Design of a minibinder against an ABM domain-containing protein

The target is an ABM domain-containing protein from Alphaproteobacteria.

Target sequence: MSWKPVVRMAELEIDPGAIETYRALLAEEIEASVALEDGVLSLNAVSIRDNPNKIRILEVYANREAYEAHLQTPHFLKYKTETSGMVTALTLIDVDPIAMRSKP

Starting binder sequence: MSKEEEKAAIIKMMMILEKAYITLQKIIERRYANASEEKRARAQRKLFKLDNKAMSKAFKKYLELQ

Backbone model:
């Protein structure tokens, strides 16, 4: 029996004038999501060292229902509405996991 | 339509918009496979602006119903 999490890669470009505010909002959203939602298994966001306005987020949700619940949370809605004007490009890539490991 | 029914409809619409966005990104990559990177990026940016506007409106309306 295989498990079927929702795994997604998000690639974003952020307005350079907004990057510091965006990073704070993203970090706040990620902390709340992992802490408050059992169905959010992992959210990891990084910026590209030589181009910090380029953000990469690997998202792991337990299933489709967990992802849909995430979209309705106050912390996600706040993040999305407050950052929509800061994002200049977005690529959403549904991916299949090969291996998903982390230490305790 | 009740408040809860409106919220559910907005979530459904957001899921549809997301699926359409992913599909349209792939279509642009295919149609512009032989075009310059500049032309391909312009097409993707145009798609993003349309999606961002639609999705932002949906999130705003959902928040107003909370």
């Amino acid at each position: 029996m295989s498990w079927k999490p929702v795994v997604r890669m998000a690639e974003l470009e952020i307005d350079p004038g907004a990057i510091e505010t965006y990073r704070a909002l993203l970090a706040e959203e990620i902390e709340a999501s992992v802490a408050l939602e059992d169905g959010v298994l992992s959210l990891n966001a990084v910026s590209i060292r030589d181009n910090p306005n380029k953000i990469r987020i690997l998202e792991v949700y337990a299933n489709r229902e967990a992802y849909e619940a995430h979209l309705q949370t106050p912390h996600f809605l706040k993040y999305k509405t407050e950052t929509s004007g800061m994002v200049t490009a977005l690529t959403l890539i549904d991916v299949d996991p090969i291996a998903m490991r982390s230490k305790p | 339509m009740s408040k809860e029914e409106e919220k559910a409809a907005i979530i459904k619409m957001m899921m549809i918009l997301e699926k359409a966005y992913i599909t349209l990104q792939k279509i642009i990559e295919r149609r512009y496979a032989n075009a310059s990177e500049e032309k391909r990026a312009r097409a993707q940016r145009k798609l993003f602006k349309l999606d961002n506007k639609a999705m932002s409106k949906a999130f705003k309306k959902y928040l107003e119903l909370q």

All structures, and every judgment that a change strengthens, weakens or preserves binding, are computed rather than measured.

According to the structural model, p.Ile11Asp/p.Glu18Ile/p.Tyr21Phe in the binder decreases binding to the target. In the starting design, which is the parent sequence, all three sit on helix 1. Ile11 rests against target Gln72, Glu18 forms a salt bridge with target Arg8 and a hydrogen bond to target Tyr67, and Tyr21 hydrogen-bonds to the backbone of target Leu90. The replacements put a charge at a nonpolar position and remove the groups making those polar bonds. The variant cannot be placed reliably on the target, no single replacement can be blamed, and the parent sequence stays.

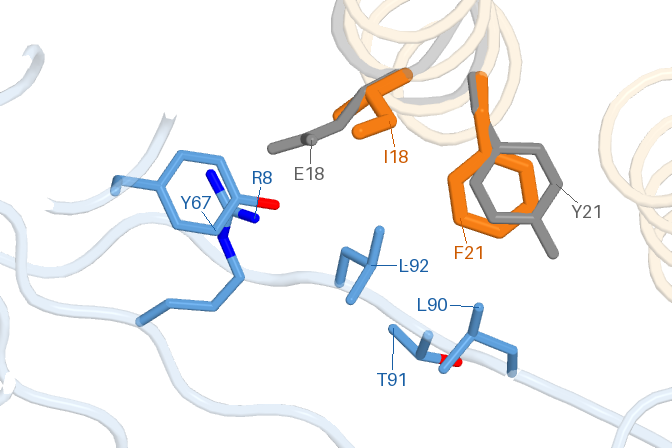
Binder p.Glu18Ile/p.Tyr21Phe laid onto the parent pose near target Arg8, Tyr67 and Leu90, with old side chains gray, new ones orange and target residues blue. Only one of the repeated predictions is pictured each time, with dashes for its possible hydrogen bonds; the text counts only contacts that most of the models share.

Change: p.Asn52Gly. Predicted effect on the binder's hold on the target: looser. Binder Asn52, on helix 2, hydrogen-bonds to the backbone of target Ser84. Glycine has no side chain and is a poor helix former, so a less stable helix may matter as much as the missing contact, or more. The variant has no dependable pose and is dropped.

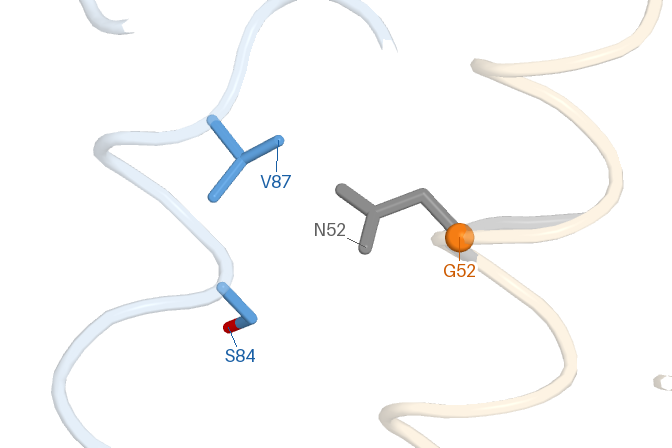
Binder p.Asn52Gly laid onto the parent pose beside target Ser84 and Val87.

The next variant is p.Glu18Asp/p.Tyr21Arg/p.Gln25Asn; binding drops, per model. Binder Gln25, on helix 1, hydrogen-bonds to the backbone of target strand residues Leu90 and Leu92 and lies against Thr91 between them. Binder positions 18 and 25 keep their chemistry but lose a methylene of reach, while position 21 trades a ring for a positive charge. Any of these could explain why no clear binding mode emerges, and none is kept.

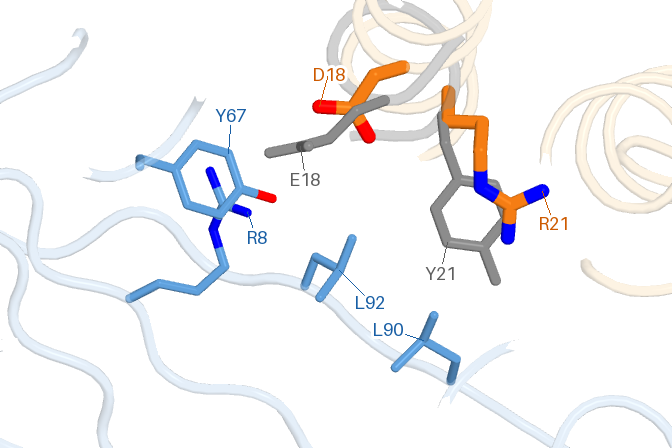
Binder p.Glu18Asp/p.Tyr21Arg overlaid on the parent pose with target Arg8, Tyr67, Leu90 and Leu92.

Once p.Met15Gly/p.Phe48Tyr/p.Ser56Ala is in place, the binder is predicted to bind more loosely. Its Met15 lies against target Arg64, Tyr67 and Glu68, its Phe48 covers target Val87 through Leu90, and its Ser56 only grazes target Ser84. Glycine may leave a gap, and the new hydroxyl may fit poorly on a largely nonpolar patch, but the pose is too uncertain to tell. The parent sequence stands.

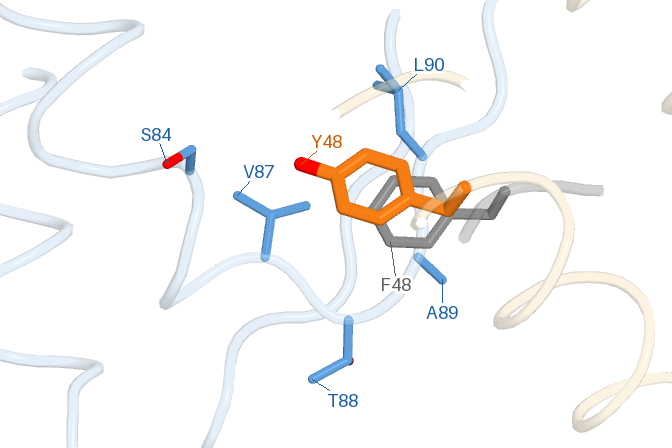
Binder p.Phe48Tyr with target Ser84 and Val87 through Leu90.

For p.Tyr21Phe/p.Gln25Met/p.Tyr62Leu, computed binding is lower. Binder Tyr62, on helix 2, touches target Gln72 and Leu77 and hydrogen-bonds to the former. Each replacement removes a hydrogen-bonding group, and losing those at binder positions 21 and 25 together may release the target strand. The variant finds no convincing placement and is set aside.

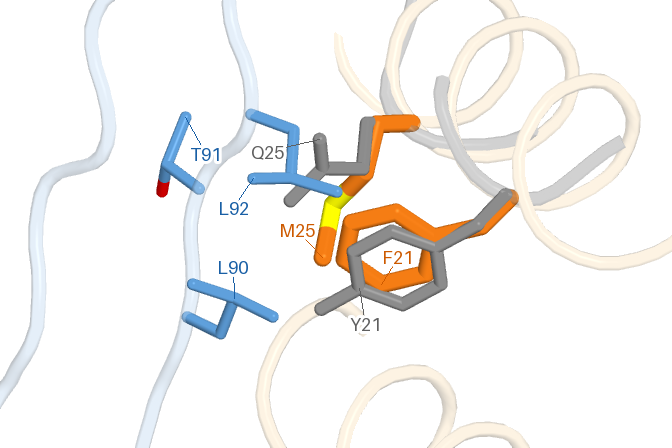
Binder p.Tyr21Phe/p.Gln25Met laid onto the parent pose along target Leu90, Thr91 and Leu92.

According to the structural model, p.Gln25Ser decreases binding. This lone replacement isolates binder Gln25. Although the new pose is unreliable, the likely reason is length: serine is polar too, but probably cannot reach the target backbone at Leu90 and Leu92 or cover Thr91. Glutamine stays.

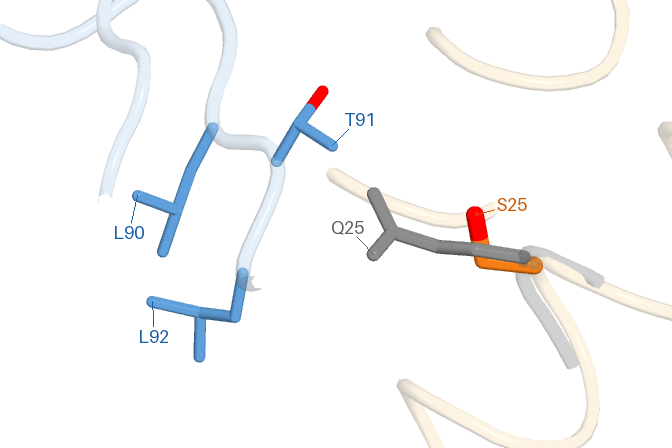
Binder p.Gln25Ser overlaid on the parent pose with target Leu90, Thr91 and Leu92.

Change: p.Lys19Glu. Modelled effect on the binder's hold: tighter. Lys19, on binder helix 1, has no lasting contact with the target, whereas glutamate forms a salt bridge with target Arg64. The charge reversal plausibly turns a repulsion into an attraction. The gain comes even though binder Gln25 loses its hydrogen bond to target Leu90, and this variant becomes the parent sequence.

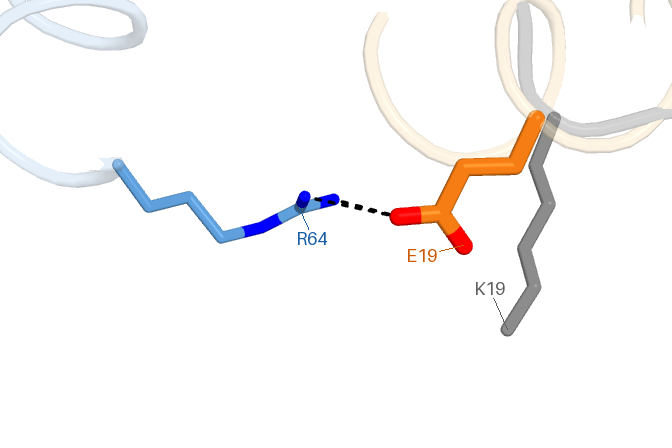
Binder p.Lys19Glu with target Arg64.

Next is p.Phe48Ile/p.Phe59Gln/p.Tyr62Ser; binding drops sharply, per model. Binder Phe59 lies against target Phe76, Leu77 and Lys80, and with binder Phe48 and Tyr62 it gives helix 2 an aromatic face. Removing all these rings probably strips away much of that helix's packing, though their separate contributions are unknown. No trustworthy pose remains, and the variant is discarded.

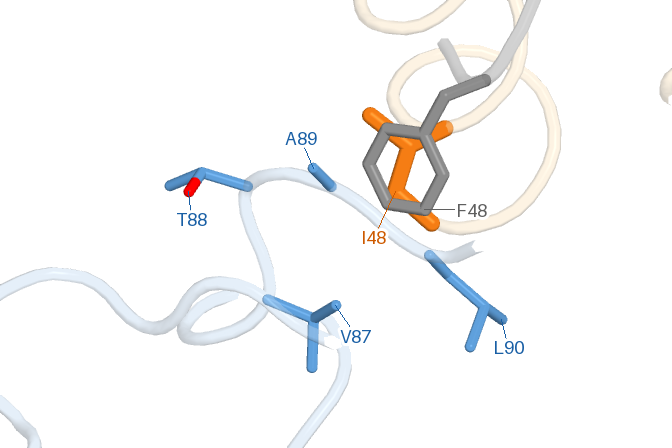
Binder p.Phe48Ile with target Val87, Thr88, Ala89 and Leu90.

Once p.Glu19Tyr/p.Gln25Arg/p.Lys26Tyr is in place, the binder is expected to bind far more loosely. Tyrosine cannot keep the salt bridge to target Arg64, and arginine may be too long for the glutamine's place against target Thr91 and Leu92. Binder Lys26 only brushes target Asp94, so it has little contact to lose. The new contacts cannot be assigned, and the parent sequence is retained.

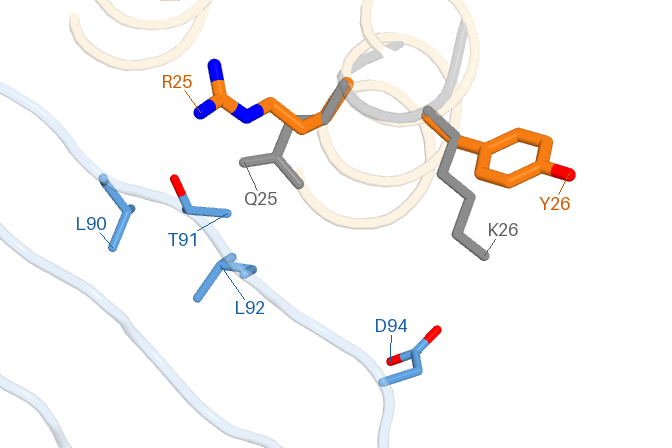
Binder p.Gln25Arg/p.Lys26Tyr laid onto the parent pose near target Thr91, Leu92 and Asp94.

For p.Tyr21Met/p.Gln25Ser/p.Phe59Gln, predicted binding is much lower. Serine at binder position 25 is already unfavorable alone, and here the binder also gives up the rings that meet target Leu90 and Leu77. Weakening both helices at once may be why no settled pose appears. The variant is dropped.

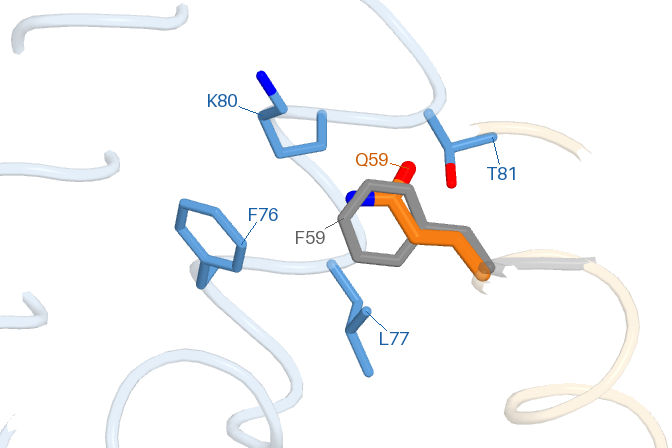
Binder p.Phe59Gln with target Phe76, Leu77, Lys80 and Thr81.

According to the structural model, p.Ile11Asn/p.Gln25Glu/p.Asn52Glu greatly decreases binding. The amides of binder Gln25 and Asn52 bond to the target backbone at Leu92 and Ser84. A charged glutamate cannot donate a hydrogen bond and is costly to bury, while asparagine offers target Gln72 less nonpolar surface than isoleucine does. With no reliable pose these remain possible causes, and the parent sequence is unchanged.

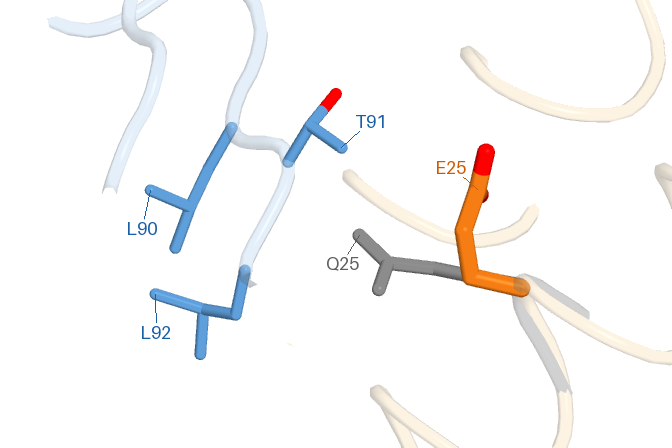
Binder p.Gln25Glu overlaid on the parent pose with target Leu90, Thr91 and Leu92.

Change: p.Ala8Lys/p.Ile16Ala/p.Tyr62Phe. Predicted effect on the binder's hold: tighter. Binder Phe62 keeps the packing against target Gln72 and Leu77 without the tyrosine's hydrogen bond, suggesting that the ring is the useful part. Positions 8 and 16 on helix 1 make no persistent target contact before or after, while binder Tyr21 gains packing against target Leu92. No one replacement can take the credit, and all three enter the parent sequence.

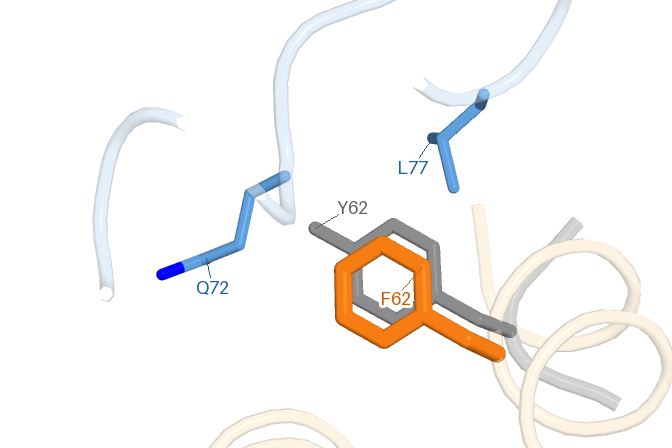
Binder p.Tyr62Phe with target Gln72 and Leu77.

The next variant is p.Glu18Asp/p.Gln25Phe/p.Phe62His; binding falls steeply, per model. Binder Glu18 fits against target Arg8, Tyr67 and Leu92, and aspartate may be too short to preserve its salt bridge and hydrogen bond. A phenyl ring at binder position 25 cannot hydrogen-bond to the target strand as glutamine does, and histidine presents a more polar ring to target Leu77. The placement is uncertain, and none is kept.

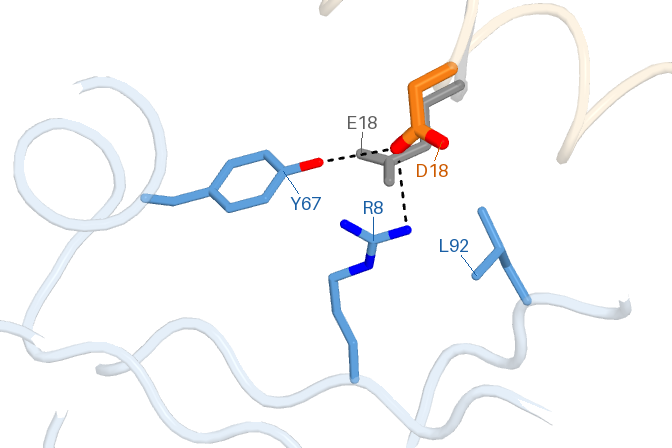
Binder p.Glu18Asp with target Arg8, Tyr67 and Leu92.

Once p.Lys12Asn/p.Met15Arg/p.Ser56Gln is in place, the modelled binder holds the target far more loosely. Asparagine forfeits the salt bridge from binder Lys12 to target Glu68. Binder Met15 sits against target Tyr67, Glu68 and Leu71, where arginine would bring bulk and a like charge near target Arg64. These seem likelier causes than the change at the marginal binder Ser56, but no dependable pose supports that. The parent sequence stays.

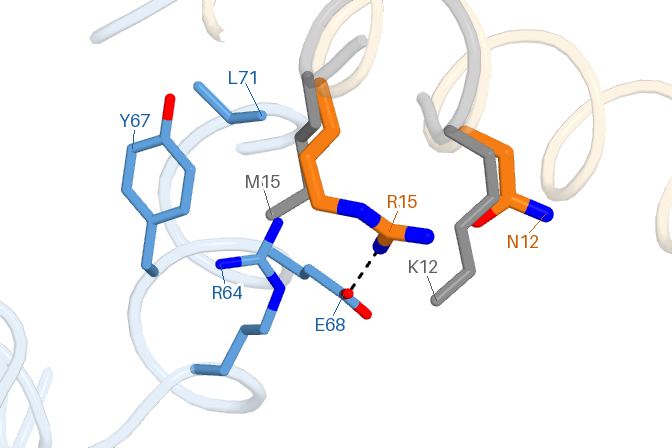
Binder p.Lys12Asn/p.Met15Arg with target Arg64, Tyr67, Glu68 and Leu71.

For p.Asn52Leu, computed binding is higher. Leucine loses the hydrogen bond to target Ser84 and makes no stable target contact of its own. Binder Phe59 exchanges target Phe76 for Thr81, and binder Leu63 loses touch with target Leu77. These contacts do not explain the gain. Leucine favors a helix more than asparagine does, and glycine less, so helix stability would fit both single replacements here. Leu52 joins the parent sequence.

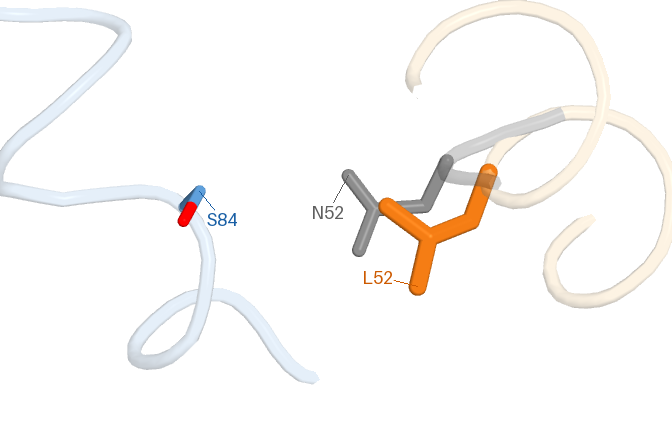
Binder p.Asn52Leu with target Ser84.

According to the structural model, p.Met15Val/p.Asp51Tyr/p.Ser56Asn increases binding. Binder Val15 meets target Arg64 and Tyr67, giving up methionine's contacts with target Glu68 and Leu71. On helix 2, Tyr51 reaches target Leu90, where aspartate has no regular contact, and position 56 stays off the target. Fuller burial of that leucine is a plausible benefit, though no variant isolates it. All three replacements are carried forward.

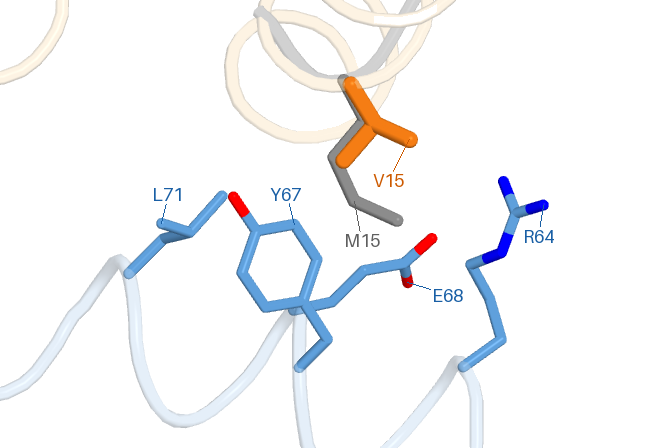
Binder p.Met15Val with target Arg64, Tyr67, Glu68 and Leu71.

Change: p.Ala41Glu. Predicted effect on the binder's hold: neither appreciably tighter nor looser. This helix 2 position lies away from the target with either side chain, so the added charge presumably faces solvent. The parent sequence keeps alanine.

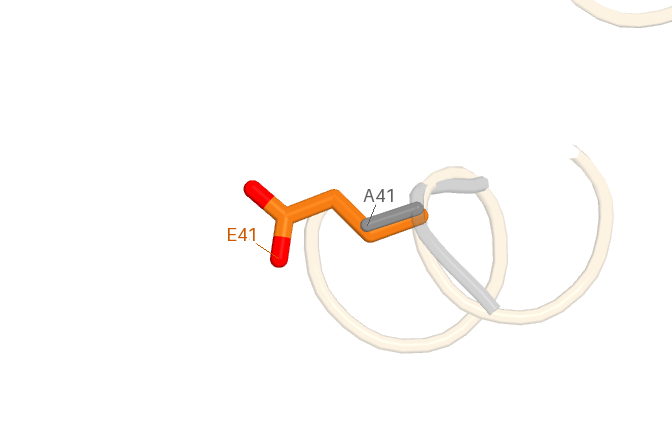
Binder p.Ala41Glu, with no target residue close enough to draw.

Next is p.Met14Ile/p.Tyr21Phe/p.Arg45Lys; binding holds about steady, per model. Binder Phe21 still lies against target Leu90 and Leu92 without the backbone hydrogen bond, suggesting that the ring matters more than the hydroxyl in this setting. Binder Ile14 newly grazes target Leu71, and position 45 stays out of contact. Elsewhere, binder Phe59 regains target Phe76 and binder Ile22 loses target Asp94. The variant is not carried forward.

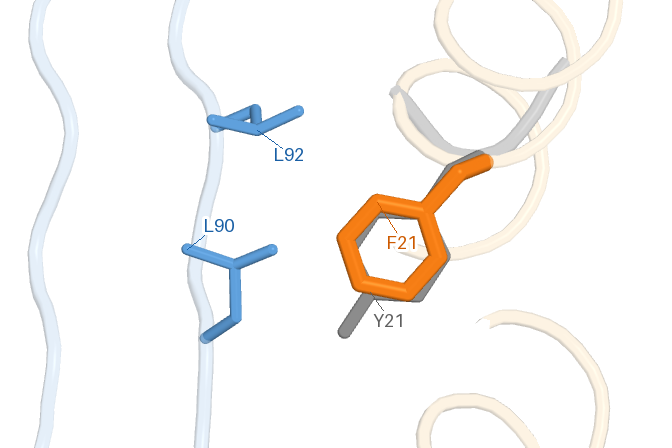
Binder p.Tyr21Phe with target Leu90 and Leu92.

Once p.Met55Thr/p.Asn56Asp/p.Glu64Ala is in place, the binder is predicted to bind much as before. Of these helix 2 residues, only Met55 touches the target, lightly, at Lys80, and none of the new side chains engages it. Little changes at the interface, and the parent sequence stands.

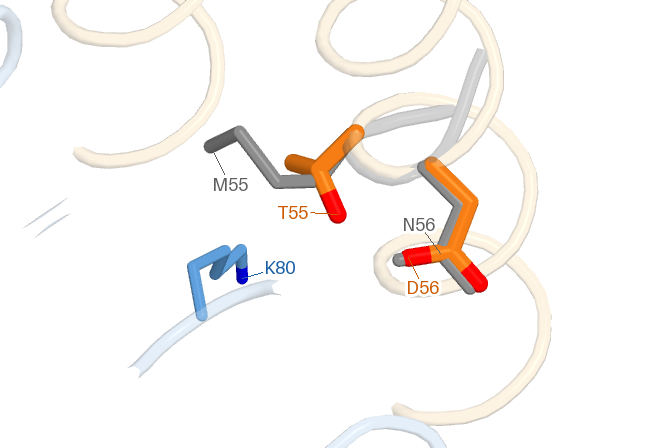
Binder p.Met55Thr/p.Asn56Asp with target Lys80.

The best design overall carries p.Ala8Lys/p.Met15Val/p.Ile16Ala/p.Lys19Glu/p.Asp51Tyr/p.Asn52Leu/p.Ser56Asn/p.Tyr62Phe. It is predicted to bind far better than the start, with a confidently modelled interface.

Final binder sequence: MSKEEEKKAIIKMMVALEEAYITLQKIIERRYANASEEKRARAQRKLFKLYLKAMNKAFKKFLELQ

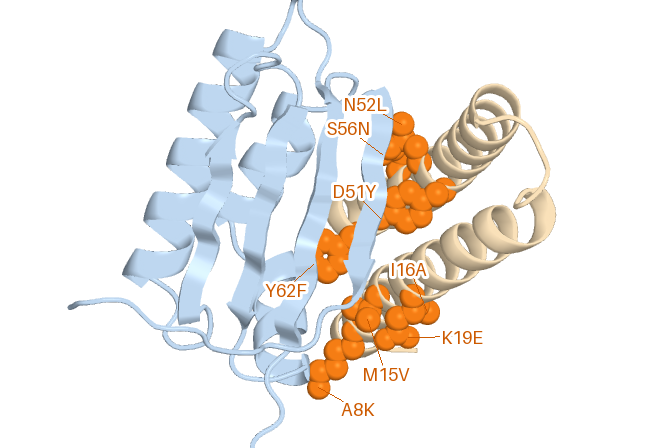
The whole final complex, with the target pale blue, the binder pale orange and side chains that differ from the start as orange spheres.

On binder helix 1, the predictions favor charges that complement the target: Lys12 for target Glu68, Glu18 for target Arg8 and Glu19 for target Arg64, of which only the last is tested alone. Nonpolar binder residues at 11 and 15 cover the target helix from Arg64 to Gln72. Along the target strand from Leu90 to Asp94, the favored binder has an aromatic ring at 21, isoleucine at 22 and glutamine at 25 to reach the backbone.

On helix 2, the predictions favor aromatic packing, with binder Phe48 and Tyr51 around target Leu90, and binder Phe59 and Phe62, joined by Leu63, around target Leu77. Leucine is preferred at binder position 52, possibly for helix stability. The binder hydroxyls at 21 and 62 appear dispensable, and positions 14, 41, 45, 55, 56 and 64 tolerate some change.

The clearest things to avoid in the binder are serine at 25 and glycine at 52, each of which lowers predicted binding alone. Every other variant that replaces Gln25 also fares worse, as do those that alter Glu18, make position 11 polar, put glycine or arginine at 15, or remove the interface rings, though that evidence comes only from combined replacements.